# Shaping an antibody against the HTH OST-type domain of Tudor domain-containing protein 7

The binder covers a patch of helices, a bit of strand and a neighboring loop, where hydrophobic side chains lie among glutamines and charged residues. This surface belongs to the HTH OST-type domain of Tudor domain-containing protein 7 from the dog, Canis lupus familiaris.

Target sequence: KMDEVQNRIKEILNKHNNGIWISKLPHFYKELYKEELNQGILQQFEHWPHICTVEKPGSGGQDLLLYPAK

Starting antibody Fv: VH: QVQLVQSGAEVKKPGASVKVSCKASGYTSRWYYMNWMRQAPGQGLEWMGWILPKLDWEKYADKFQGRVTFTLDTSISTAYMELSRLRSDDTAVYYCARSQILMGGGLDYWGQGTLVTVSS VL: DVVMTQSPLSLPVTLGQPASISCRSSQSLLDDDGDSYLHWYLQKPGQSPQLLIYKASNRFSGVPDRFSGSGSGTDFTLKISRVEAEDVGVYYCMQTLEVPYTFGQGTKLEIK

Predicted complex (target, then binder):
């Protein structure tokens, strides 16, 4: 269940190797898997350093960038 | 359960500073923004800014830039808002509230409020 | 700054009847994905505000289904299908697309 979500995030990031806006993640997830992304997913990213990293943008707003792990 | 518990009421003189605390419990991720708002007596709500603990990233409303500072002590899960050079029109109830990107910045849990009274 | 304008500012309602509150923004609150960054709160007497609706139409956890939000871009509506005594308070809309985040001036709902 959690492993499935982790694999799905990996798949999304493979399709967007230059990174994605976190605000767009629910859209990509629903489009690909036809399921709603759990809104608590941000808490999991700290436990997945091998999958992804989160960074602040250089510009304004509240959004964050999600990148594949280095 | 998510809880935000704020420090007690304060009475200050014009020109002083006030520091309000907001202790967070019931969640573990630092990817939630901590927002600060105020509400003058009988008035509406005014957003002052936010801080994102994980990235030490803050935004302040222009009106408060230069007078307000947000800090946090991650060891005790406590955010602080300090407002300097207080004026009588800073009298208000100050609130902290949590938000996240996936809810578009909606403020899902609020502290109980802290009354700050500024009088000569 | 994005100006948020609510109407009406005072809303007396008979118990069991519907209520509708309007919120208009001075500029579009839409993002590229068609989400509107508009949220609704209720502040009951003597209490902190509580979230009702986020991103225009999404009901927050635990909020009764008699509350619904609609609208997009610049024109938004909060509806209560059957007003109950516990719904009394001041309703605020809030935008989070642009810093500084801004609230409407509030709509005081009361039972007549």
């Amino acid at each position: 269940k959690m492993d499935e979500v982790q694999n799905r995030i990996k798949e999304i990031l493979n399709k967007h190797n230059n990174g994605i806006w976190i605000s767009k993640l629910p859209h990509f997830y629903k489009e690909l898997y036809k399921e709603e992304l759990n809104q608590g997913i941000l808490q999991q990213f700290e436990h997945w350093p091998h999958i992804c990293t989160v960074e602040k943008p250089g510009s304004g707003g509240q959004d964050l960038l999600l990148y594949p792990a280095k | 359960q998510v809880q935000l518990v704020q420090s007690g009421a304060e009475v200050k003189k014009p020109g002083a500073s006030v520091k309000v605390s907001c202790k967070a419990s019931g969640y573990t991720s630092r990817w939630y923004y901590m927002n600060w708002m105020r509400q003058a007596p009988g008035q509406g709500l005014e957003w002052m800014g936010w801080i994102l603990p994980k990235l030490d990233w803050e935004k302040y409303a222009d009106k408060f830039q230069g007078r307000v500072t947000f800090t946090l002590d991650t060891s005790i899960s406590t955010a602080y808002m300090e407002l300097s050079r207080l004026r009588s029109d800073d009298t208000a109830v100050y609130y902290c509230a949590r938000s996240q990107i996936l809810m578009g910045g909606g403020l899902d849990y609020w502290g109980q409020g802290t009354l700050v009274t500024v009088s000569s | 700054d994005v100006v948020m304008t609510q109407s009406p500012l005072s809303l007396p309602v008979t118990l069991g009847q519907p209520a509708s509150i309007s919120c208009r923004s001075s500029q579009s609150l839409l993002d590229d994905d068609g989400d509107s960054y508009l949220h609704w709160y209720l502040q009951k007497p003597g209490q902190s505000p509580q979230l009702l609706i986020y991103k225009a139409s999404n009901r927050f956890s635990g909020v009764p289904d008699r509350f619904s939000g609609s609208g997009s871009g610049t024109d938004f509506t909060l509806k209560i299908s059957r007003v109950e005594a516990e719904d009394v308070g001041v309703y605020y809309c809030m935008q989070t697309l642009e810093v500084p985040y801004t609230f409407g001036q509030g709509t005081k709902l009361e039972i007549k």

Binder residues are marked HC (heavy chain) or LC (light chain), and unmarked residues belong to the target. Numbering runs sequentially along each chain. All structures and binding effects here are computed, not measured. Each step is compared with the parent sequence, the best design up to that point.

## Step 1: HC G104L/LC T96S

HC G104 in CDR-H3 has no stable target contact, while LC T96 in CDR-L3 hydrogen-bonds to Q62 through its backbone. Is the HC G104L/LC T96S variant a stronger binder than the parent sequence, or a weaker one?

Prediction: Neither; it binds about equally and is set aside. The leucine grazes S23 and Q62, and the serine loses the backbone bond. The changes may each be neutral, or may offset one another.

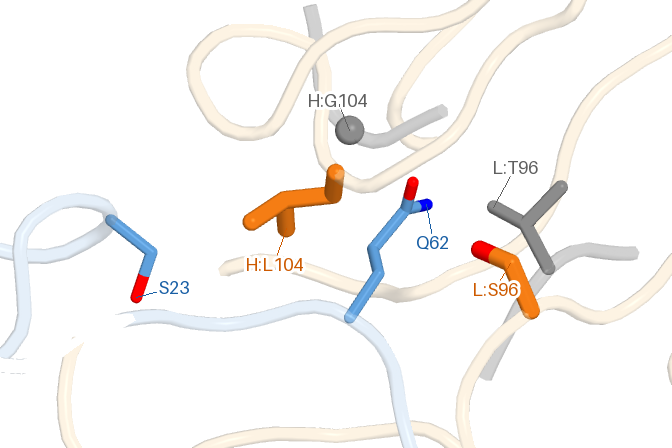
HC G104L/LC T96S near S23 and Q62, with old side chains gray, new ones orange and target residues blue. The close-ups each come from a single predicted structure, whose polar contacts are dashed; the discussion ignores those that don't recur across predictions.

## Step 2: LC Y101I

LC Y101 in CDR-L3 rests against Q62. Does LC Y101I weaken or strengthen the association?

Prediction: It weakens it, and the tyrosine stays. Isoleucine makes no lasting contact, probably because it lacks the reach and flat face that the ring offers to Q62.

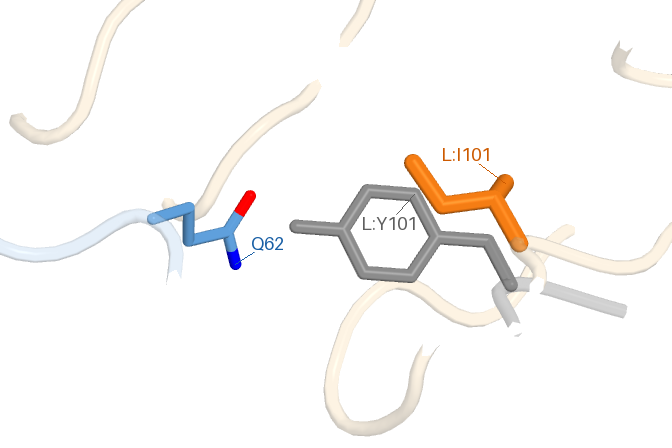
LC Y101I with target Q62.

## Step 3: HC G105N

HC G105 in CDR-H3 has no consistent target partner. Were the binder to carry HC G105N, how would it fare?

Prediction: Likely on par with the parent sequence, which is retained. Asparagine brushes Q62, while HC W31 loses contact with E46 and L64. In this setting, the added amide seems to bring no net benefit.

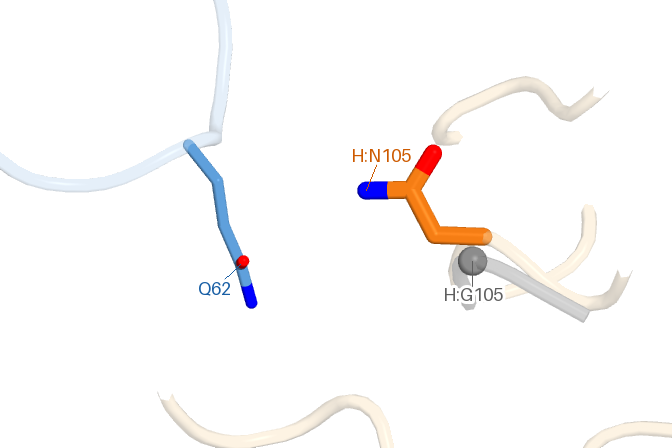
HC G105N with target Q62.

## Step 4: LC Y54H

The framework residue LC Y54 hydrogen-bonds to Q39. Is there any binding penalty from LC Y54H?

Prediction: None, and no bonus either, so the change is dropped. The shorter histidine only skims Q39, suggesting that this hydrogen bond is dispensable. The salt bridge to K24 passes from LC D32 to LC D31.

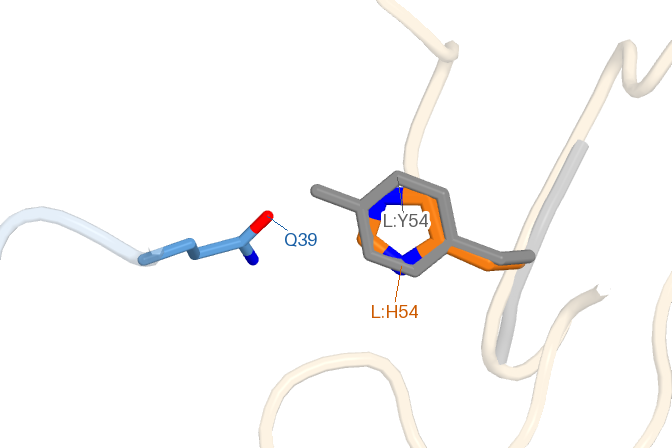
LC Y54H with target Q39.

## Step 5: HC K59Y/Q100H

HC K59 in CDR-H2 lightly touches G60 and G61, and HC Q100 in CDR-H3 hydrogen-bonds to the Q39 backbone. Is HC K59Y/Q100H positive, negative or null for affinity?

Prediction: Null, most likely, and neither change is kept. Tyrosine lies against G60 and histidine against Q39. The new ring contacts may compensate for the lost hydrogen bond, though their effects cannot be separated.

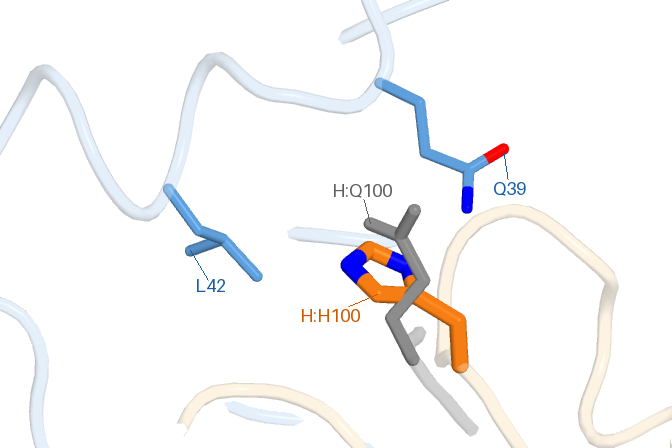
HC Q100H with target Q39 and L42.

## Step 6: HC M103Y

HC M103 in CDR-H3 leans on Q39. Is HC M103Y worth pursuing for binding?

Prediction: No, it binds worse. Tyrosine keeps the Q39 contact and adds a hydrogen bond, so its contacts do not explain the loss. A bulky, rigid ring may be harder to accommodate here than a flexible chain.

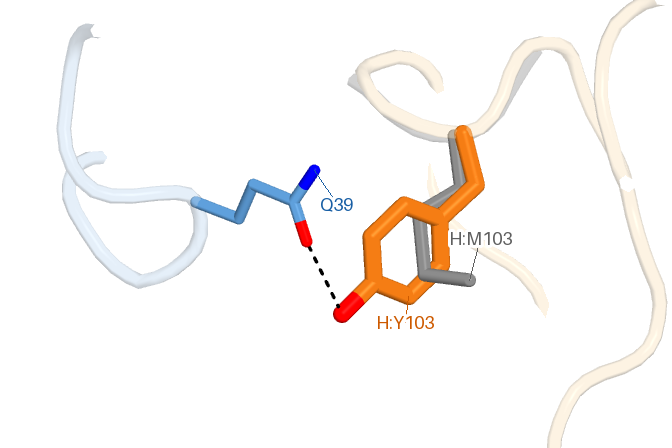
HC M103Y with target Q39.

## Step 7: HC G105I

HC G105 still has no regular contact with the target. Which better describes the HC G105I variant, a stronger binder or a weaker one?

Prediction: Neither; binding is comparable, and glycine stays. Isoleucine just reaches Q39, and the binder settles into a different position. Hydrogen bonds are exchanged, with HC S29 gaining one to E46 and HC Y33 losing its own to the Q62 backbone, and the trades apparently balance.

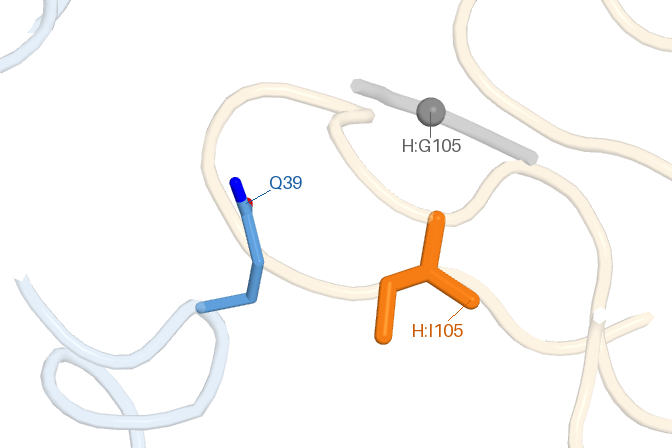
HC G105I with target Q39, the old binder superimposed on the new pose.

## Step 8: HC E58I

HC E58 lies in CDR-H2 without steadily engaging the target. Does HC E58I weaken or strengthen the association?

Prediction: It does neither, and is not adopted. Isoleucine also finds no partner, which probably explains why removing the charge matters little.

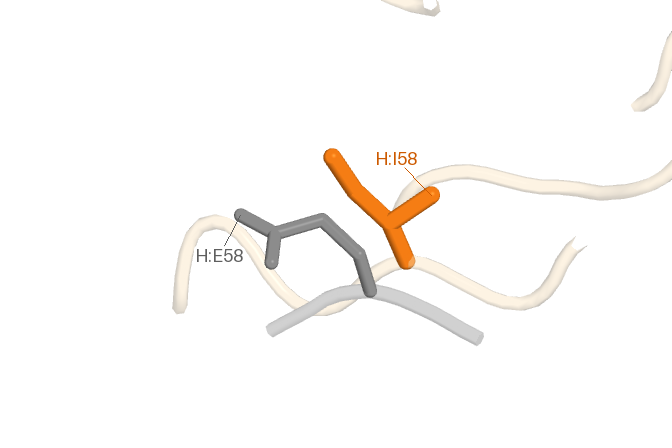
HC E58I, with no target residue near enough to draw.

## Step 9: LC D32Y

LC D32 in CDR-L1 forms a salt bridge with K24. How would a binder carrying LC D32Y fare against the parent sequence?

Prediction: Likely slightly worse, so aspartate stays. Tyrosine makes no stable contact and, unlike in step 4, no neighbor takes over the salt bridge. Losing that charge pairing plausibly accounts for the small cost.

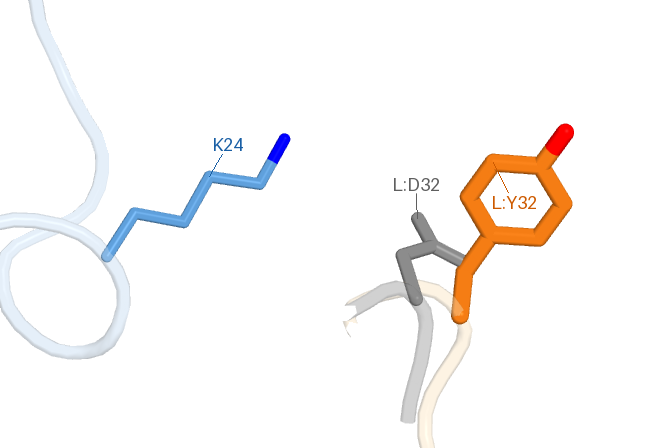
LC D32Y with target K24.

## Step 10: HC Q100I

HC Q100 uses its amide to hydrogen-bond to the Q39 backbone. Any binding penalty from HC Q100I?

Prediction: Yes, a penalty, and the change is discarded. Isoleucine meets L42, while neighboring HC I101 loses contact with S23. Histidine also gives up the hydrogen bond in step 5 without a net cost, so the branched, nonpolar side chain may be the trouble, perhaps by disturbing CDR-H3.

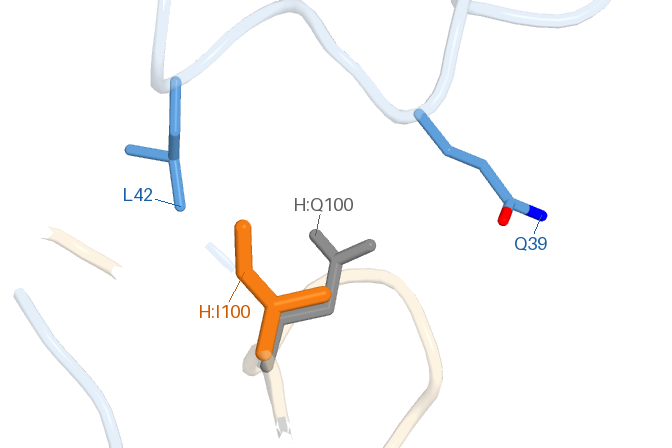
HC Q100I with target Q39 and L42.

## Step 11: HC L55E

HC L55 in CDR-H2 lies along K56. How does HC L55E rate for affinity: positive, negative or null?

Prediction: Null, most likely, so leucine remains. Despite its opposite charge, glutamate forms no lasting contact with K56. The original leucine contact therefore seems to contribute little.

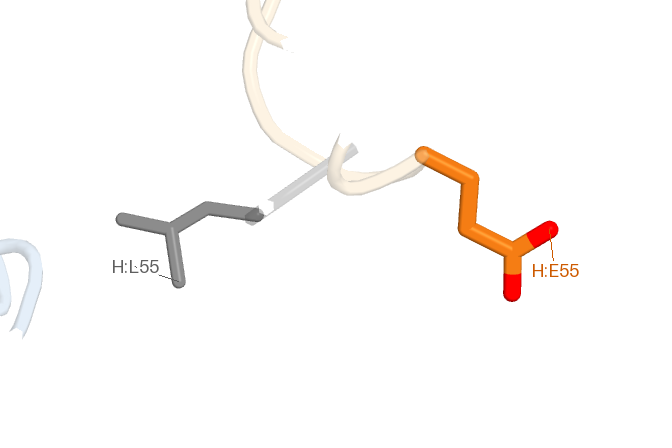
HC L55E, with the old binder overlaid on the new pose and no target residue close enough to draw.

## Step 12: HC I101L

HC I101 in CDR-H3 nestles among I22, S23, Q62 and D63, spanning a helix and the loop. Is HC I101L worth pursuing?

Prediction: No, it binds worse. Leucine keeps I22, S23 and D63 but trades Q62 for L64. Since the side chains are isomers, this site appears sensitive to shape, down to where the chain branches.

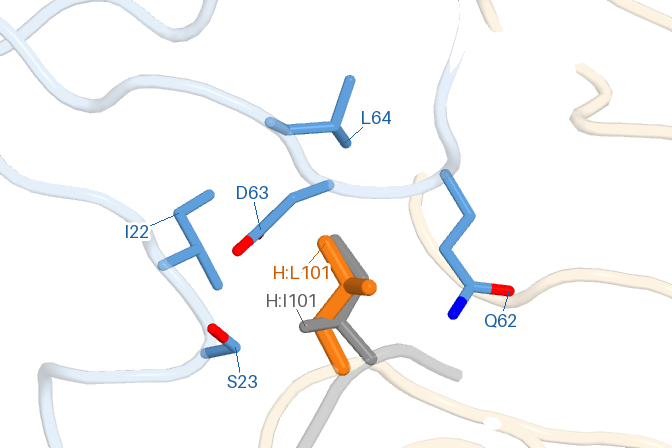
HC I101L with target I22, S23, Q62, D63 and L64.

## Step 13: HC L55Y

HC L55 has K56 as its partner. Does HC L55Y give a stronger binder or a weaker one?

Prediction: Neither; it binds equivalently and is left behind. Tyrosine contacts E55 and K56 and hydrogen-bonds to the backbone of V54 and K56. However, HC W31 loses E46 and L64, so the added contacts may come at the expense of others.

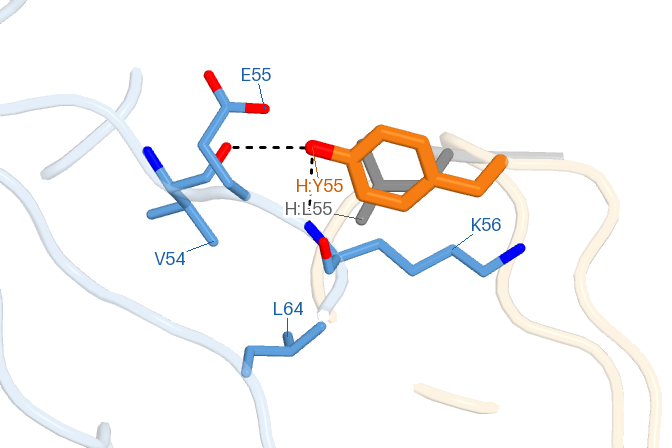
HC L55Y with target V54, E55, K56 and L64.

## Step 14: HC R30G/Q100S

HC R30 in CDR-H1 only grazes E46, and HC Q100 bonds to the Q39 backbone. Does HC R30G/Q100S weaken or strengthen the association?

Prediction: It strengthens it, and this variant becomes the parent sequence. Glycine makes only faint contact with E46, as does serine with L42, but HC Y32 now rests on L42. Smaller side chains may let the loops settle against this helix. Neither change is tested alone, so the credit belongs to the pair.

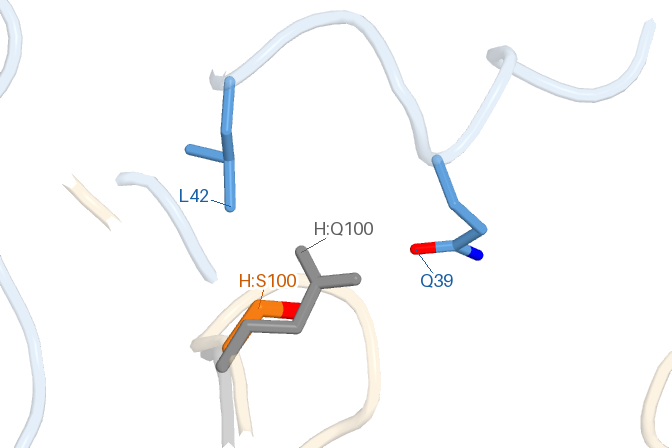
HC Q100S with target Q39 and L42.

## Step 15: HC G105N

In the new parent sequence, HC G105 lightly touches Q62. Were this binder to carry HC G105N, how would it fare?

Prediction: Likely better, and the change is carried forward. Asparagine itself only brushes Q62, but HC W57 gains contact with G61 and Q62, and LC Y101 with Q62. The effect may be indirect, organizing the rings around the target loop. The same change is neutral in step 3, so its benefit appears to depend on HC R30G/Q100S.

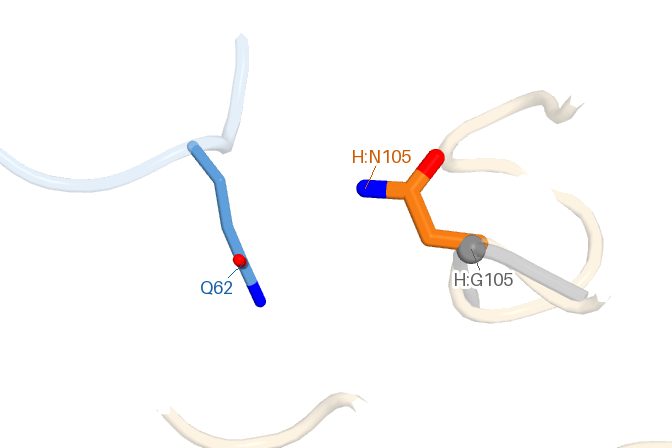
HC G105N beside target Q62.

## Step 16: HC G104L

HC G104 has no steady partner in the current parent sequence. Does HC G104L bring a binding penalty?

Prediction: None; it is a bonus, and joins the parent sequence. Leucine sits against S23, and LC D31 gains a salt bridge to K24. The side chain probably fills space that glycine leaves empty. The contrast with step 1 could reflect the intervening HC changes, the absence of LC T96S, or both.

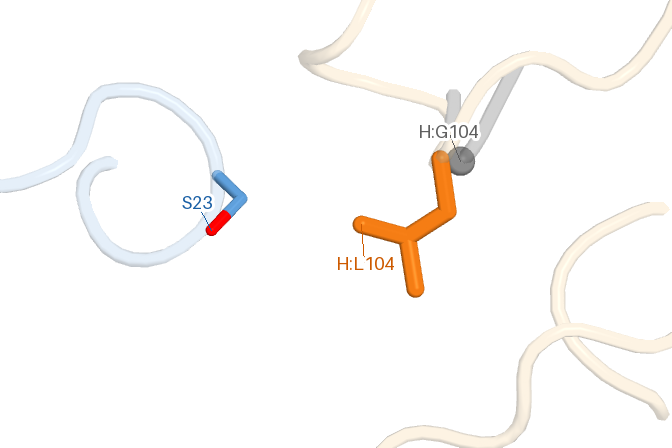
HC G104L with target S23.

## Step 17: HC M34I

HC M34 in CDR-H1 makes no sustained target contact. Is HC M34I positive, negative or null for affinity?

Prediction: Negative, most likely, so methionine stays. Isoleucine has no target partner either, yet HC T28 and HC Y32 lose contacts with Q43. This position usually points into the antibody core, where a branched replacement could disturb the support for CDR-H1.

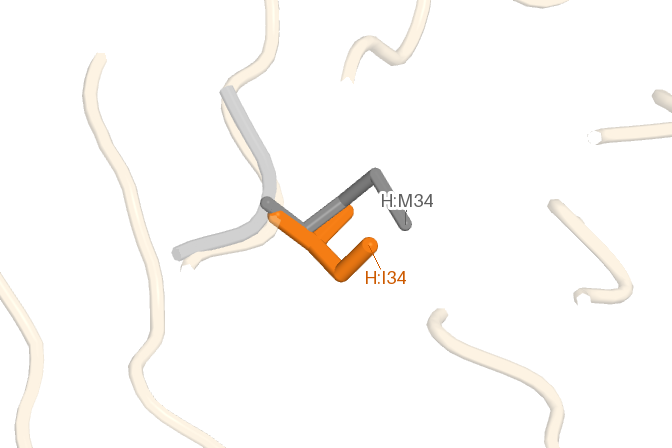
HC M34I, with no target residue within drawing range.

## Step 18: HC M103K/LC L97Q

HC M103 rests on Q39, while LC L97 in CDR-L3 skims Q62. Is HC M103K/LC L97Q worth pursuing?

Prediction: Not for binding, which is essentially unchanged. Lysine contacts S23 instead of Q39, and glutamine remains at the fringe of Q62. Together with step 6, this suggests that HC position 103 accepts a flexible chain more readily than a ring, although the paired change leaves some doubt.

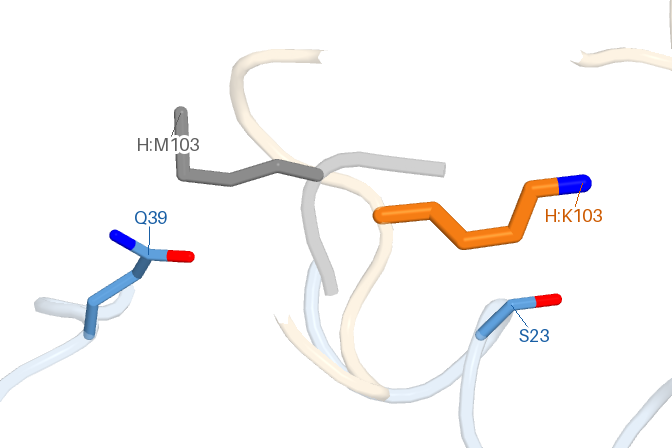
HC M103K with target S23 and Q39.

## The resulting design

The best design comes from step 16 and carries HC R30G/Q100S/G104L/G105N, with the light chain unchanged. It is predicted to bind far better than the starting antibody, and its interface is modelled with confidence.

Final sequence: VH: QVQLVQSGAEVKKPGASVKVSCKASGYTSGWYYMNWMRQAPGQGLEWMGWILPKLDWEKYADKFQGRVTFTLDTSISTAYMELSRLRSDDTAVYYCARSSILMLNGLDYWGQGTLVTVSS VL: DVVMTQSPLSLPVTLGQPASISCRSSQSLLDDDGDSYLHWYLQKPGQSPQLLIYKASNRFSGVPDRFSGSGSGTDFTLKISRVEAEDVGVYYCMQTLEVPYTFGQGTKLEIK

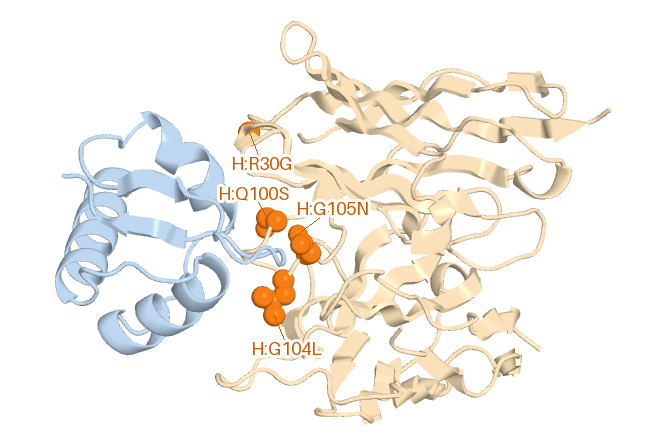
The whole final complex, with the target pale blue, the binder pale orange and side chains that differ from the start as orange spheres.

## What this target wants from a binder

The predictions favor a hydrophobic CDR-H3 tip fitted to the helices. HC I101 spans I22, S23, Q62 and D63; HC L102 covers I22, L25, P26, Q39 and L42; and HC L104 meets S23. They also favor the small pair HC G30 and HC S100 and, with that pair present, asparagine at HC position 105.

Around Q62, the modelled interface relies on aromatic side chains: HC Y33, HC W50, HC W57 and LC Y101, of which only the last is tested by replacement. HC W31 covers the hydrophobic patch of L42, V54 and L64, with HC Y32 against L42 and Q43. Opposite charges complete the site, with LC D31 and LC D33 pairing with K24, and HC K54 with E46.

The predictions disfavor isoleucine at HC positions 34 and 100 and LC position 101, leucine at HC position 101, tyrosine at HC position 103 and, mildly, tyrosine at LC position 32. Extra contacts at HC position 55 bring no expected gain. Overall, they favor a well-fitting CDR-H3, where a change that is neutral in one sequence can become useful once other residues have changed.